# Fitting a minibinder to a Tsi6 domain-containing protein

This site on a Tsi6 domain-containing protein from Nitrososphaerota asked a binder to handle two kinds of chemistry on one largely helical surface. A nonpolar patch needed covering, while nearby tyrosines and arginines offered both surfaces to pack against and polar groups to satisfy. All structures here were computed, and every binding outcome is a prediction drawn from them, not a measurement.

Target sequence: MDERIQKIMEEKIHESSSRSNEITSLVRSLGQVKNPNVFGQGIIIGRLYNSFYYQSRRILKRNPTEQEFSEFIQLLKEHENEFLEISFS

Starting binder, 93 residues: DDDEKEKIAYAAAMLILSADADDDEGIRKLVKKVAKIAVDAITKGKPKNAEEALEIIFKAAESLASDTDSEDVKIFVETFKENASKFMSFLLQ

Predicted complex (target, then binder):
């Protein structure tokens, strides 16, 4: 994975919990979300996925390769405790 | 009908909040404007299904991107649209 993109993705992972309040507010506004934590985790993972593709296109002027995508998934697994333990209820 | 309204709300929330991932100020401003347009349309009952909600979101994003000189914003909007289309197909199964 490109060093610049890896640094950006690590920063975004670390910031995940500090940017979770709006998700909690939406969960409360939608009423009966059956699994708030899975819903919020999906949004966080979605943010990281969108950013990964955006940064690849902005910086590298191409989509990530299959190998780069696999490295991104491994990065998420290495840091999963930083965003999978956030409470959204 | 309540099931379809719930699907619209979940899909829109997932997409709009997932788009708020970048620290670029121009992108953040665009996403907030798209969210306001989408929420307004959904609360007025304009979309009949999640596909119509997605079209509202995409049209708003395209319109706002066309009003800017920022290449980064334009790259973001195209990336968002492609990823959101794949994500919606998964959510609606």
């Amino acid at each position: 994975m490109d060093e610049r993109i890896q640094k950006i993705m690590e920063e975004k992972i670390h910031e995940s919990s500090s940017r979770s309040n709006e998700i909690t507010s939406l969960v409360r506004s939608l009423g009966q979300v059956k699994n708030p934590n899975v819903f919020g985790q999906g949004i966080i993972i979605g943010r990281l996925y969108n950013s990964f593709y955006y940064q690849s296109r902005r910086i590298l002027k191409r989509n990530p390769t299959e190998q780069e995508f696999s490295e991104f998934i491994q990065l998420l697994k290495e840091h999963e405790n930083e965003f999978l333990e956030i409470s959204f209820s | 009908d309540d099931d379809e309204k719930e699907k619209i709300a979940y899909a829109a929330a997932m997409l709009i909040l997932s788009a708020d991932a970048d620290d670029d100020e121009g992108i953040r401003k665009l996403v907030k404007k798209v969210a306001k347009i989408a929420v307004d349309a959904i609360t007025k009952g304009k979309p009949k299904n999640a596909e119509e909600a997605l079209e509202i979101i995409f049209k708003a994003a395209e319109s706002l991107a066309s009003d800017t000189d920022s290449e980064d914003v334009k790259i973001f909007v195209e990336t968002f649209k492609e990823n959101a289309s794949k994500f919606m197909s998964f959510l609606l199964q």

Binder helix 1 lay across the target's L26, F39 and I43, the following loop met the target's K12, R19 and R47, and helix 4 ran along the target's Y49, Y53, Y54 and R57. Each variant was built on the current lead, initially the starting design, and compared with it. All changes refer to binder residues.

## 1. I75H/E82D

I75H/E82D probably made a much worse binder. In helix 4, I75 had packed against the target's Y54 and R57, and E82 had formed a salt bridge with that arginine. The variant could not be placed reliably. A more polar ring and a shorter acid may both have suited this surface poorly.

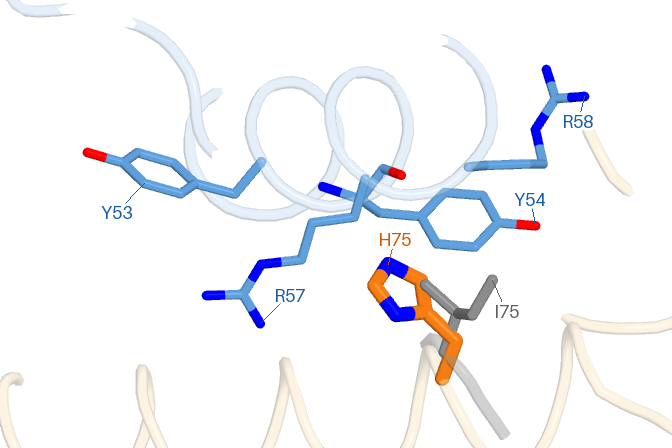
I75H laid onto the earlier pose near target Y53, Y54, R57 and R58, with the old side chain gray, the new one orange and target residues blue. Only one of the repeated predictions is pictured each time, with dashes for its possible hydrogen bonds; the description keeps to bonds found in a majority of the models.

## 2. Y10H/I27V

When Y10H/I27V was introduced, predicted binding weakened. In helix 1, Y10 had rested on the target's V33 and F39; histidine touched L30 and V33 instead. In helix 2, valine lost isoleucine's contact with the target's Y54. Either loss could have mattered.

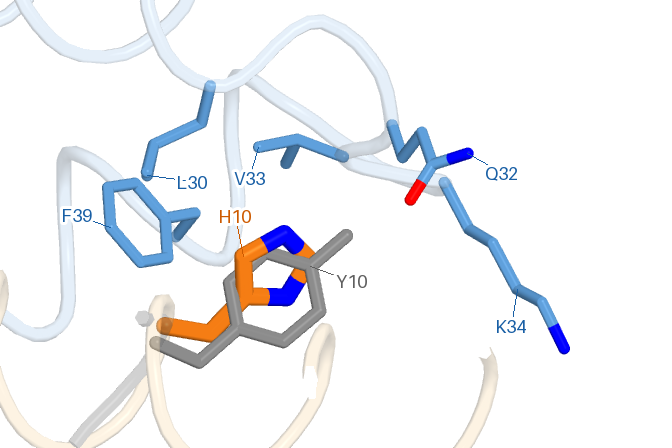
Y10H near target L30, V33 and F39.

## 3. E78Q/T79D

Bearing E78Q/T79D, the binder was expected to bind far less strongly, and no dependable complex emerged. E78 had only grazed the target's R57, whereas T79 had hydrogen-bonded to it and packed against Y53 and Y54. T79D was the likelier cause, since it put a charge where a small, neutral side chain had fitted against aromatic rings.

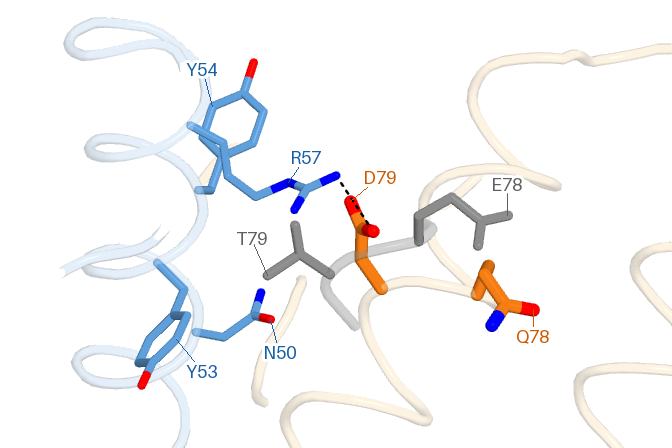
T79D and E78Q near target Y53, Y54 and R57.

## 4. Y10I/T79E

With Y10I/T79E, computed binding came out far weaker, again without a trustworthy pose. The changes replaced the ring lying on the target's V33 and F39 and the threonine beside its Y53 and Y54. A longer acid at 79 fared no better, although Y10I may have shared the blame.

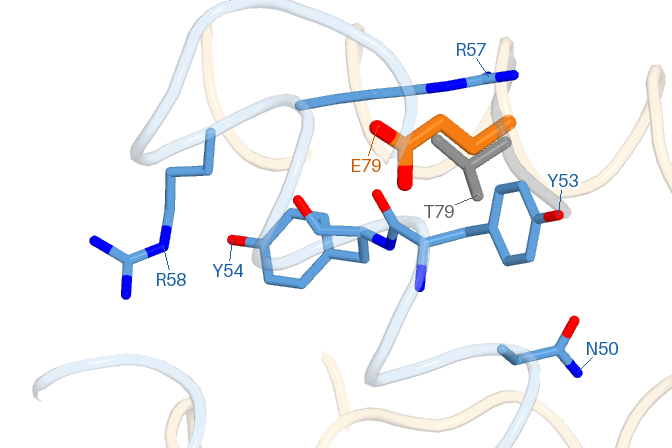
T79E laid onto the earlier pose near target Y53, Y54 and R57.

## 5. L17V/I75S

L17V/I75S was probably a large step backward, and its placement was uncertain. In helix 1, L17 had packed against the target's I23, L26 and I43, with a backbone hydrogen bond to R47. Valine shortened that reach, while serine removed most of the side chain resting on the target's Y54 and R57. Both helices plausibly lost support.

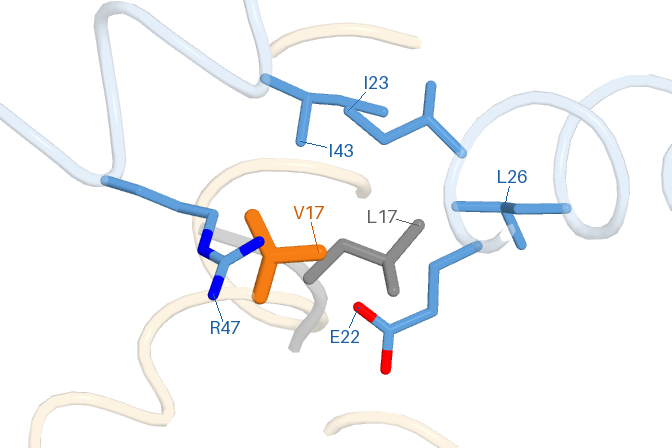
L17V near target I23, L26, I43 and R47.

## 6. E6Q/F80W

Introducing E6Q/F80W improved predicted binding, and this variant became the current lead. Early in helix 1, E6 had only brushed the target's Q32; glutamine, whose amide can donate a hydrogen bond, bonded to its backbone. In helix 4, F80 had lacked a consistent partner, and tryptophan just reached the target's N50. The new bond was the clearer gain, but neither change was tested alone.

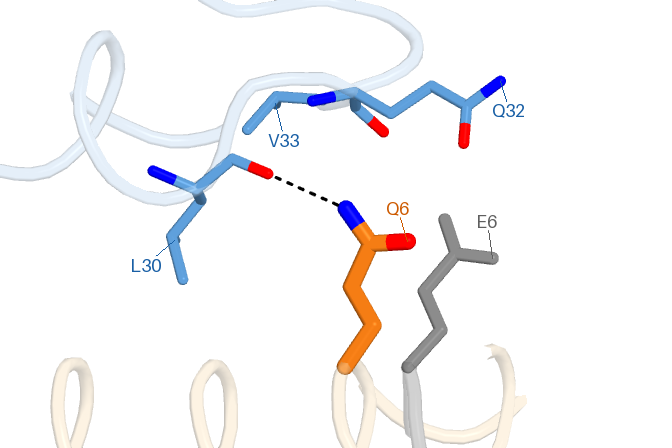
E6Q near target L30, Q32 and V33.

## 7. D23P/F87D

Carrying D23P/F87D, the binder was predicted to bind much less strongly. In the loop, proline removed a like-charge approach to the target's E15 but scarcely touched K12. In helix 4, F87 had packed against the target's G46 and Y49, whereas aspartate only skimmed Y49. Binder R28 also came close to the target's R19. The lost aromatic packing and this repulsion may have outweighed any relief.

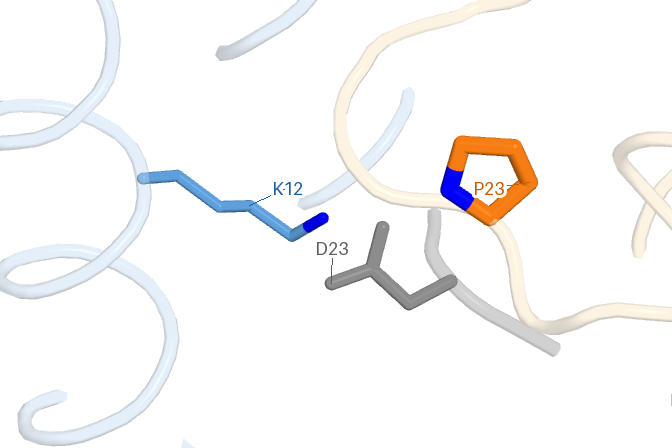
D23P near target K12.

## 8. Y10E/S18I

With Y10E/S18I, modelled binding came out stronger, and the variant became the current lead. Glutamate traded Y10's packing on the target's F39 for glancing contacts with L30, V33 and F39. Further along helix 1, S18 had touched only the target's G46; isoleucine also reached I43 and N50, although binder M14 lost the target's G42. Glycine leaves a hollow on a helix surface, which isoleucine probably filled better.

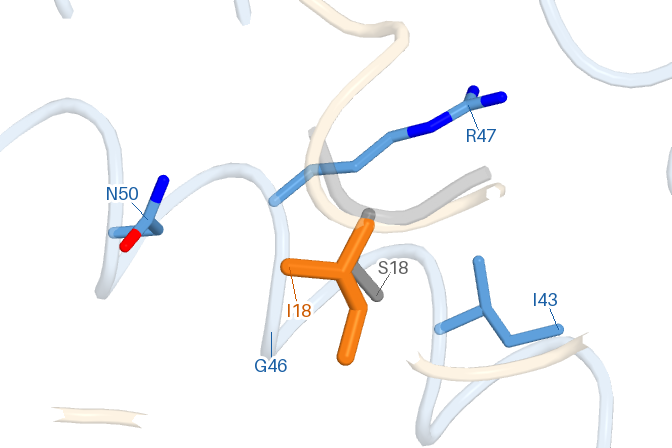
S18I near target I43, G46 and N50.

## 9. I18A/I75L

I18A/I75L probably gave a far worse binder. Alanine kept only the target's G46, losing I43 and N50, while binder M14 regained the target's G42. Leucine at 75 retained the target's Y54 and R57 and added R58. The visible loss was therefore at 18, supporting a need for bulk there, though leucine's different shape could also have hurt.

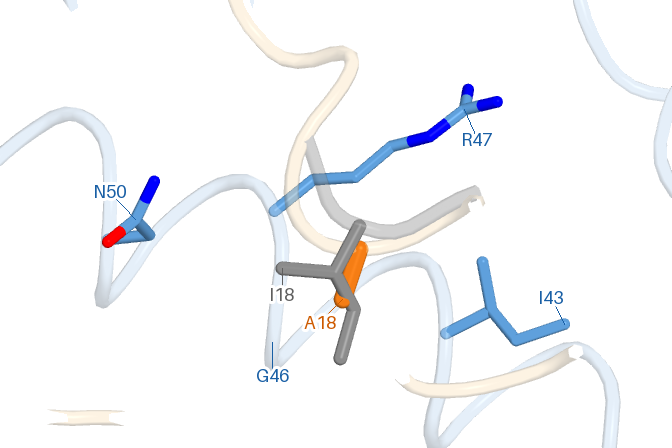
I18A near target I43, G46 and N50.

## 10. A13F/D72I

Once A13F/D72I was introduced, predicted binding weakened sharply. In helix 1, phenylalanine touched the target's L26, as alanine had. In helix 4, isoleucine kept D72's contact with the target's R58 and added Y54, while binder D22 gained a hydrogen bond to the target's Q55. These contacts did not explain the drop; crowding at 13 or the loss of an acid near arginine might have contributed.

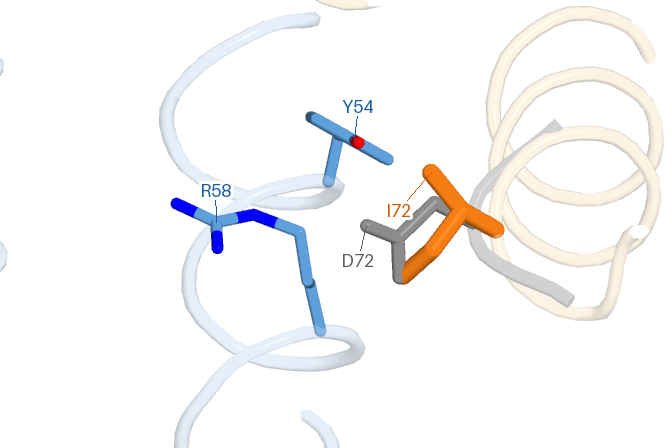
D72I near target Y54 and R58.

## 11. F76P/E82I

Bearing F76P/E82I, the binder was expected to bind far less tightly and had no reliable placement. F76 had packed against the target's Y54, and E82 had paired with R57. Proline removed the ring and may have distorted helix 4, while isoleucine could not form a salt bridge.

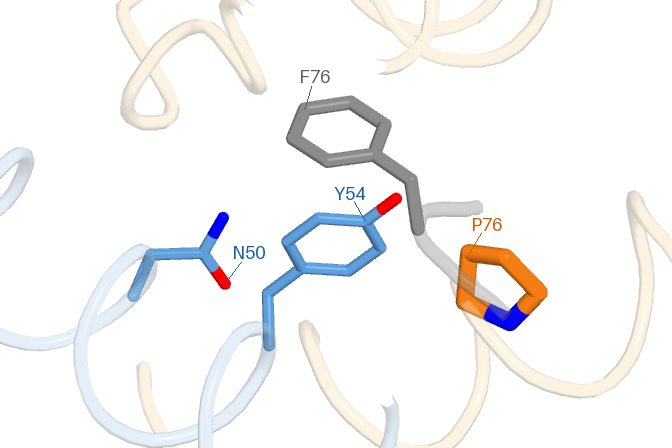
F76P near target N50 and Y54.

## 12. A9L/T79Q

With A9L/T79Q, computed binding came out much weaker. In helix 1, leucine turned alanine's faint contact with the target's L30 into packing, but binder L17 lost the target's L26. Glutamine at 79 stayed against the target's Y53 and Y54 while losing both the packing and the hydrogen bond with R57. Since this replacement was neutral, threonine's shape probably mattered beyond its lack of charge.

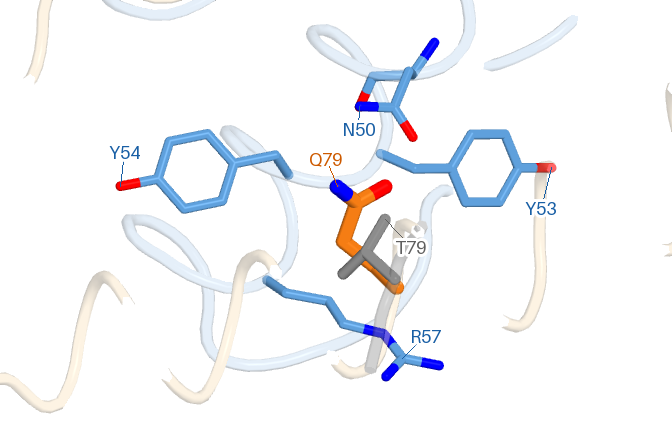
T79Q near target Y53, Y54 and R57.

## 13. D23M/D72N

D23M/D72N probably made a worse binder. Neither aspartate nor methionine at loop position 23 held a consistent contact. Asparagine at 72 still lay against the target's R58, and binder F90 gained packing on the target's G42. The contacts showed no loss, but, as with D72I, a negative charge beside arginine had gone.

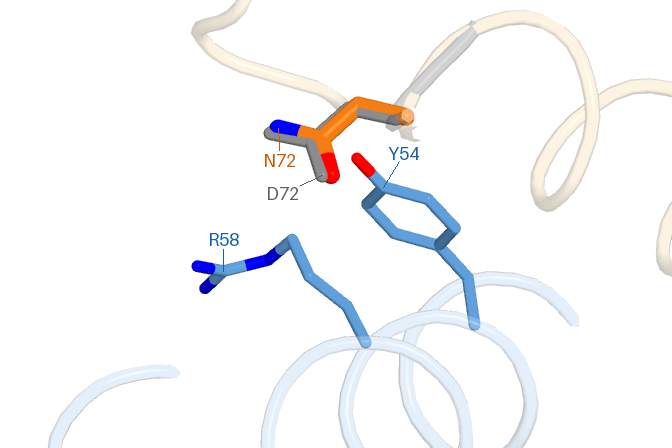
D72N near target Y54 and R58.

## 14. A21G/N49T

When A21G/N49T was introduced, predicted binding was essentially unchanged. In the loop, A21 had made backbone hydrogen bonds to the target's K12 and R19 and packed against R47; glycine only skimmed all three. Binder position 49, in another loop, had no regular contact before or after. The contacts at 21 apparently contributed little.

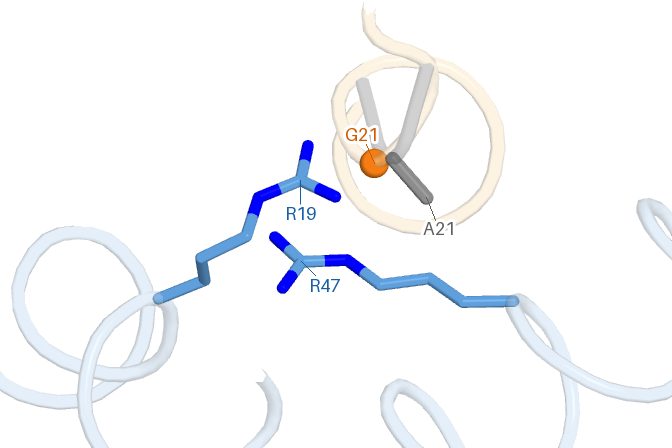
A21G near target R19 and R47.

## 15. E10F/F76M

Carrying E10F/F76M, the binder was predicted to bind much less strongly. Phenylalanine at 10 packed against the target's F39, which glutamate had only brushed, and methionine at 76 still touched the target's Y54. The contacts left the decline unexplained, though a flexible methionine may have supported that tyrosine less well than a flat ring.

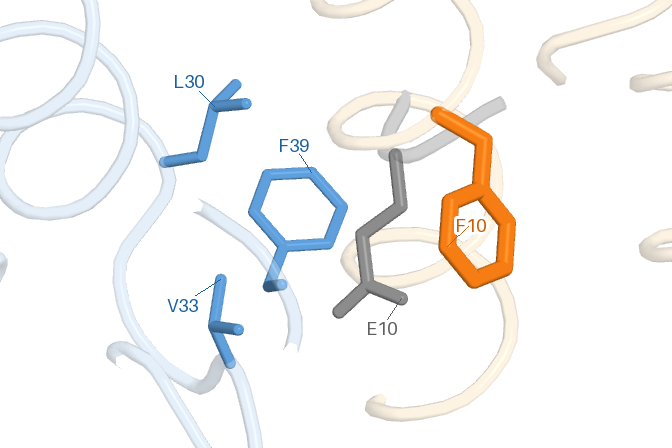
E10F near target L30, V33 and F39.

## 16. A9K/L17E

With A9K/L17E, modelled binding came out stronger, making this the current lead. Where alanine had grazed the target's L30, lysine packed against it and hydrogen-bonded to its backbone. Glutamate at 17 gave up leucine's contacts with the target's E22 and I23, but kept L26, I43 and the backbone bond to R47, and added a salt bridge with R47.

Binder Q6 gained packing on the target's Q32 and bonds to the G31 and Q32 backbone, while binder A13 and T79 lost packing on the target's L26 and R57, respectively. Both new side chains plausibly suited the border of the nonpolar patch, with carbon stems that packed and charged tips that found partners.

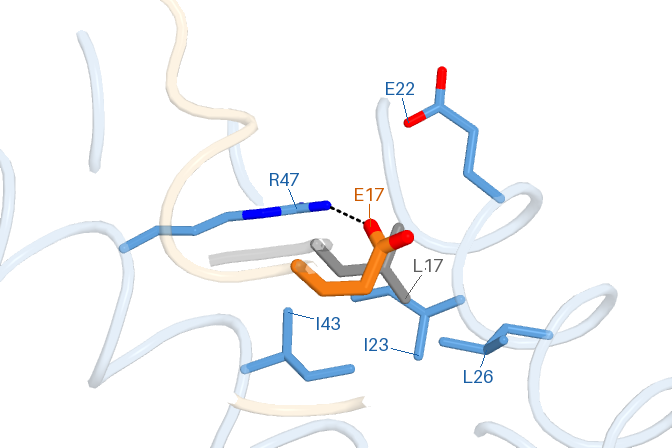
L17E near target L26, I43 and R47.

## 17. M14F/E78D

M14F/E78D was probably a neutral change. In helix 1, phenylalanine covered the target's F39, G42 and I43, as methionine had, and either acid at 78 only brushed the target's R57. Binder Q6 moved its bonding from the target's G31 and Q32 backbone to that of L30, where binder K9 lost its bond. Binder A13 regained the target's L26. These shifts seemed to balance.

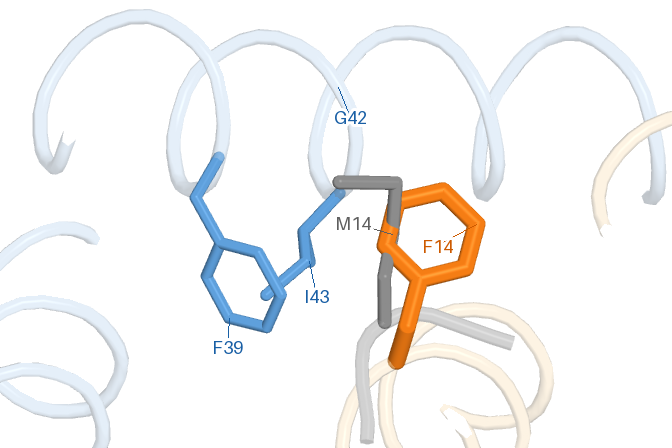
M14F near target F39, G42 and I43.

## 18. A21G/I27V

Introducing A21G/I27V weakened predicted binding. Glycine turned a faint contact with the target's K12 into a backbone hydrogen bond, and position 27 remained marginal to the target's Y54. Binder Q6, K9 and E10 lost bonds to the target backbone at Q32, L30 and K34, respectively. Binder A13 regained the target's L26, but binder E17 approached the like-charged target E22. Because A21G had been tolerated earlier and I27V had already accompanied a decline, valine was the likelier cause, perhaps through looser packing within the binder.

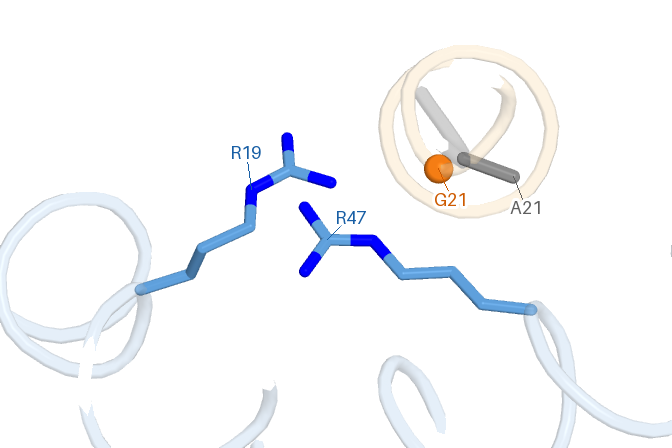
A21G near target R19 and R47.

## 19. M14F/D20K

Bearing M14F/D20K, the binder was expected to bind about as strongly as the current lead. Phenylalanine again covered the target's F39, G42 and I43, with the same shifts at binder Q6, K9 and A13, and binder I18 picked up the target's I43. In the loop, lysine kept D20's backbone bond to the target's R19. It lost the salt bridges with R19 and R47 but also the repulsion from the target's E22, which may have compensated.

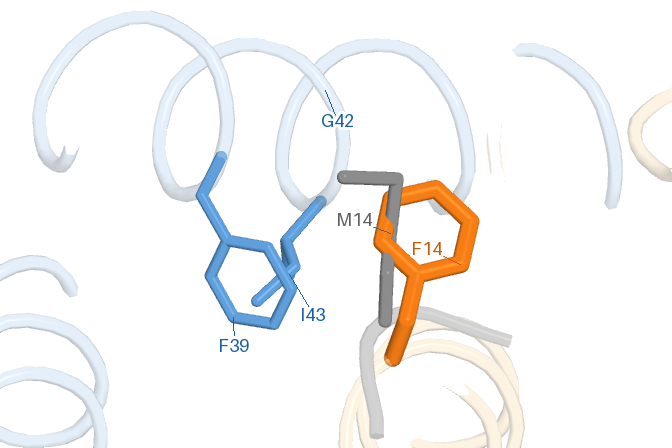
M14F near target F39, G42 and I43.

## What the predictions favor

The best design was variant 16, which carried E6Q/A9K/Y10E/L17E/S18I/F80W. Its interface was modelled with confidence, and its predicted binding was far stronger than that of the start.

Final sequence: DDDEKQKIKEAAAMLIEIADADDDEGIRKLVKKVAKIAVDAITKGKPKNAEEALEIIFKAAESLASDTDSEDVKIFVETWKENASKFMSFLLQ

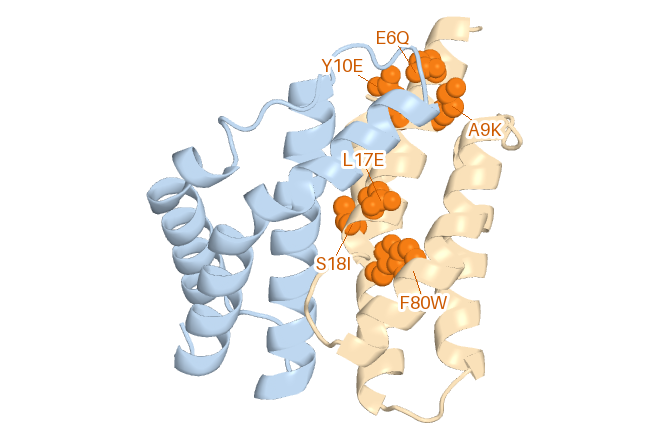
The final complex, with the target pale blue, the binder pale orange and side chains that differ from the start as orange spheres.

Because changes came in pairs, preferences at single positions remain inferences. On binder helix 1, the predictions favored long polar side chains, Q6, K9 and E10, bonding to the target backbone from L30 to K34. Further along, they favored methionine or phenylalanine at 14 over the target's F39, G42 and I43, a bulky aliphatic residue at 18 over its G46, and glutamate at 17 to combine packing with a salt bridge to its R47.

On binder helix 4, they favored the original fit to the target's tyrosines and arginines: I75 and F76 against Y54, a compact T79 packing on Y53 and Y54 and bonding to R57, acids at 72 and 82 beside R58 and R57, and an aromatic residue at 87 against Y49. Binder positions 20, 21 and 78 looked more forgiving.

The predictions argued against longer or charged residues at 79, proline within helix 4, and trimming I18 or I27. Extra hydrophobic bulk offered no general benefit; the favored side chains fitted a particular hollow or brought a polar group to a specific partner.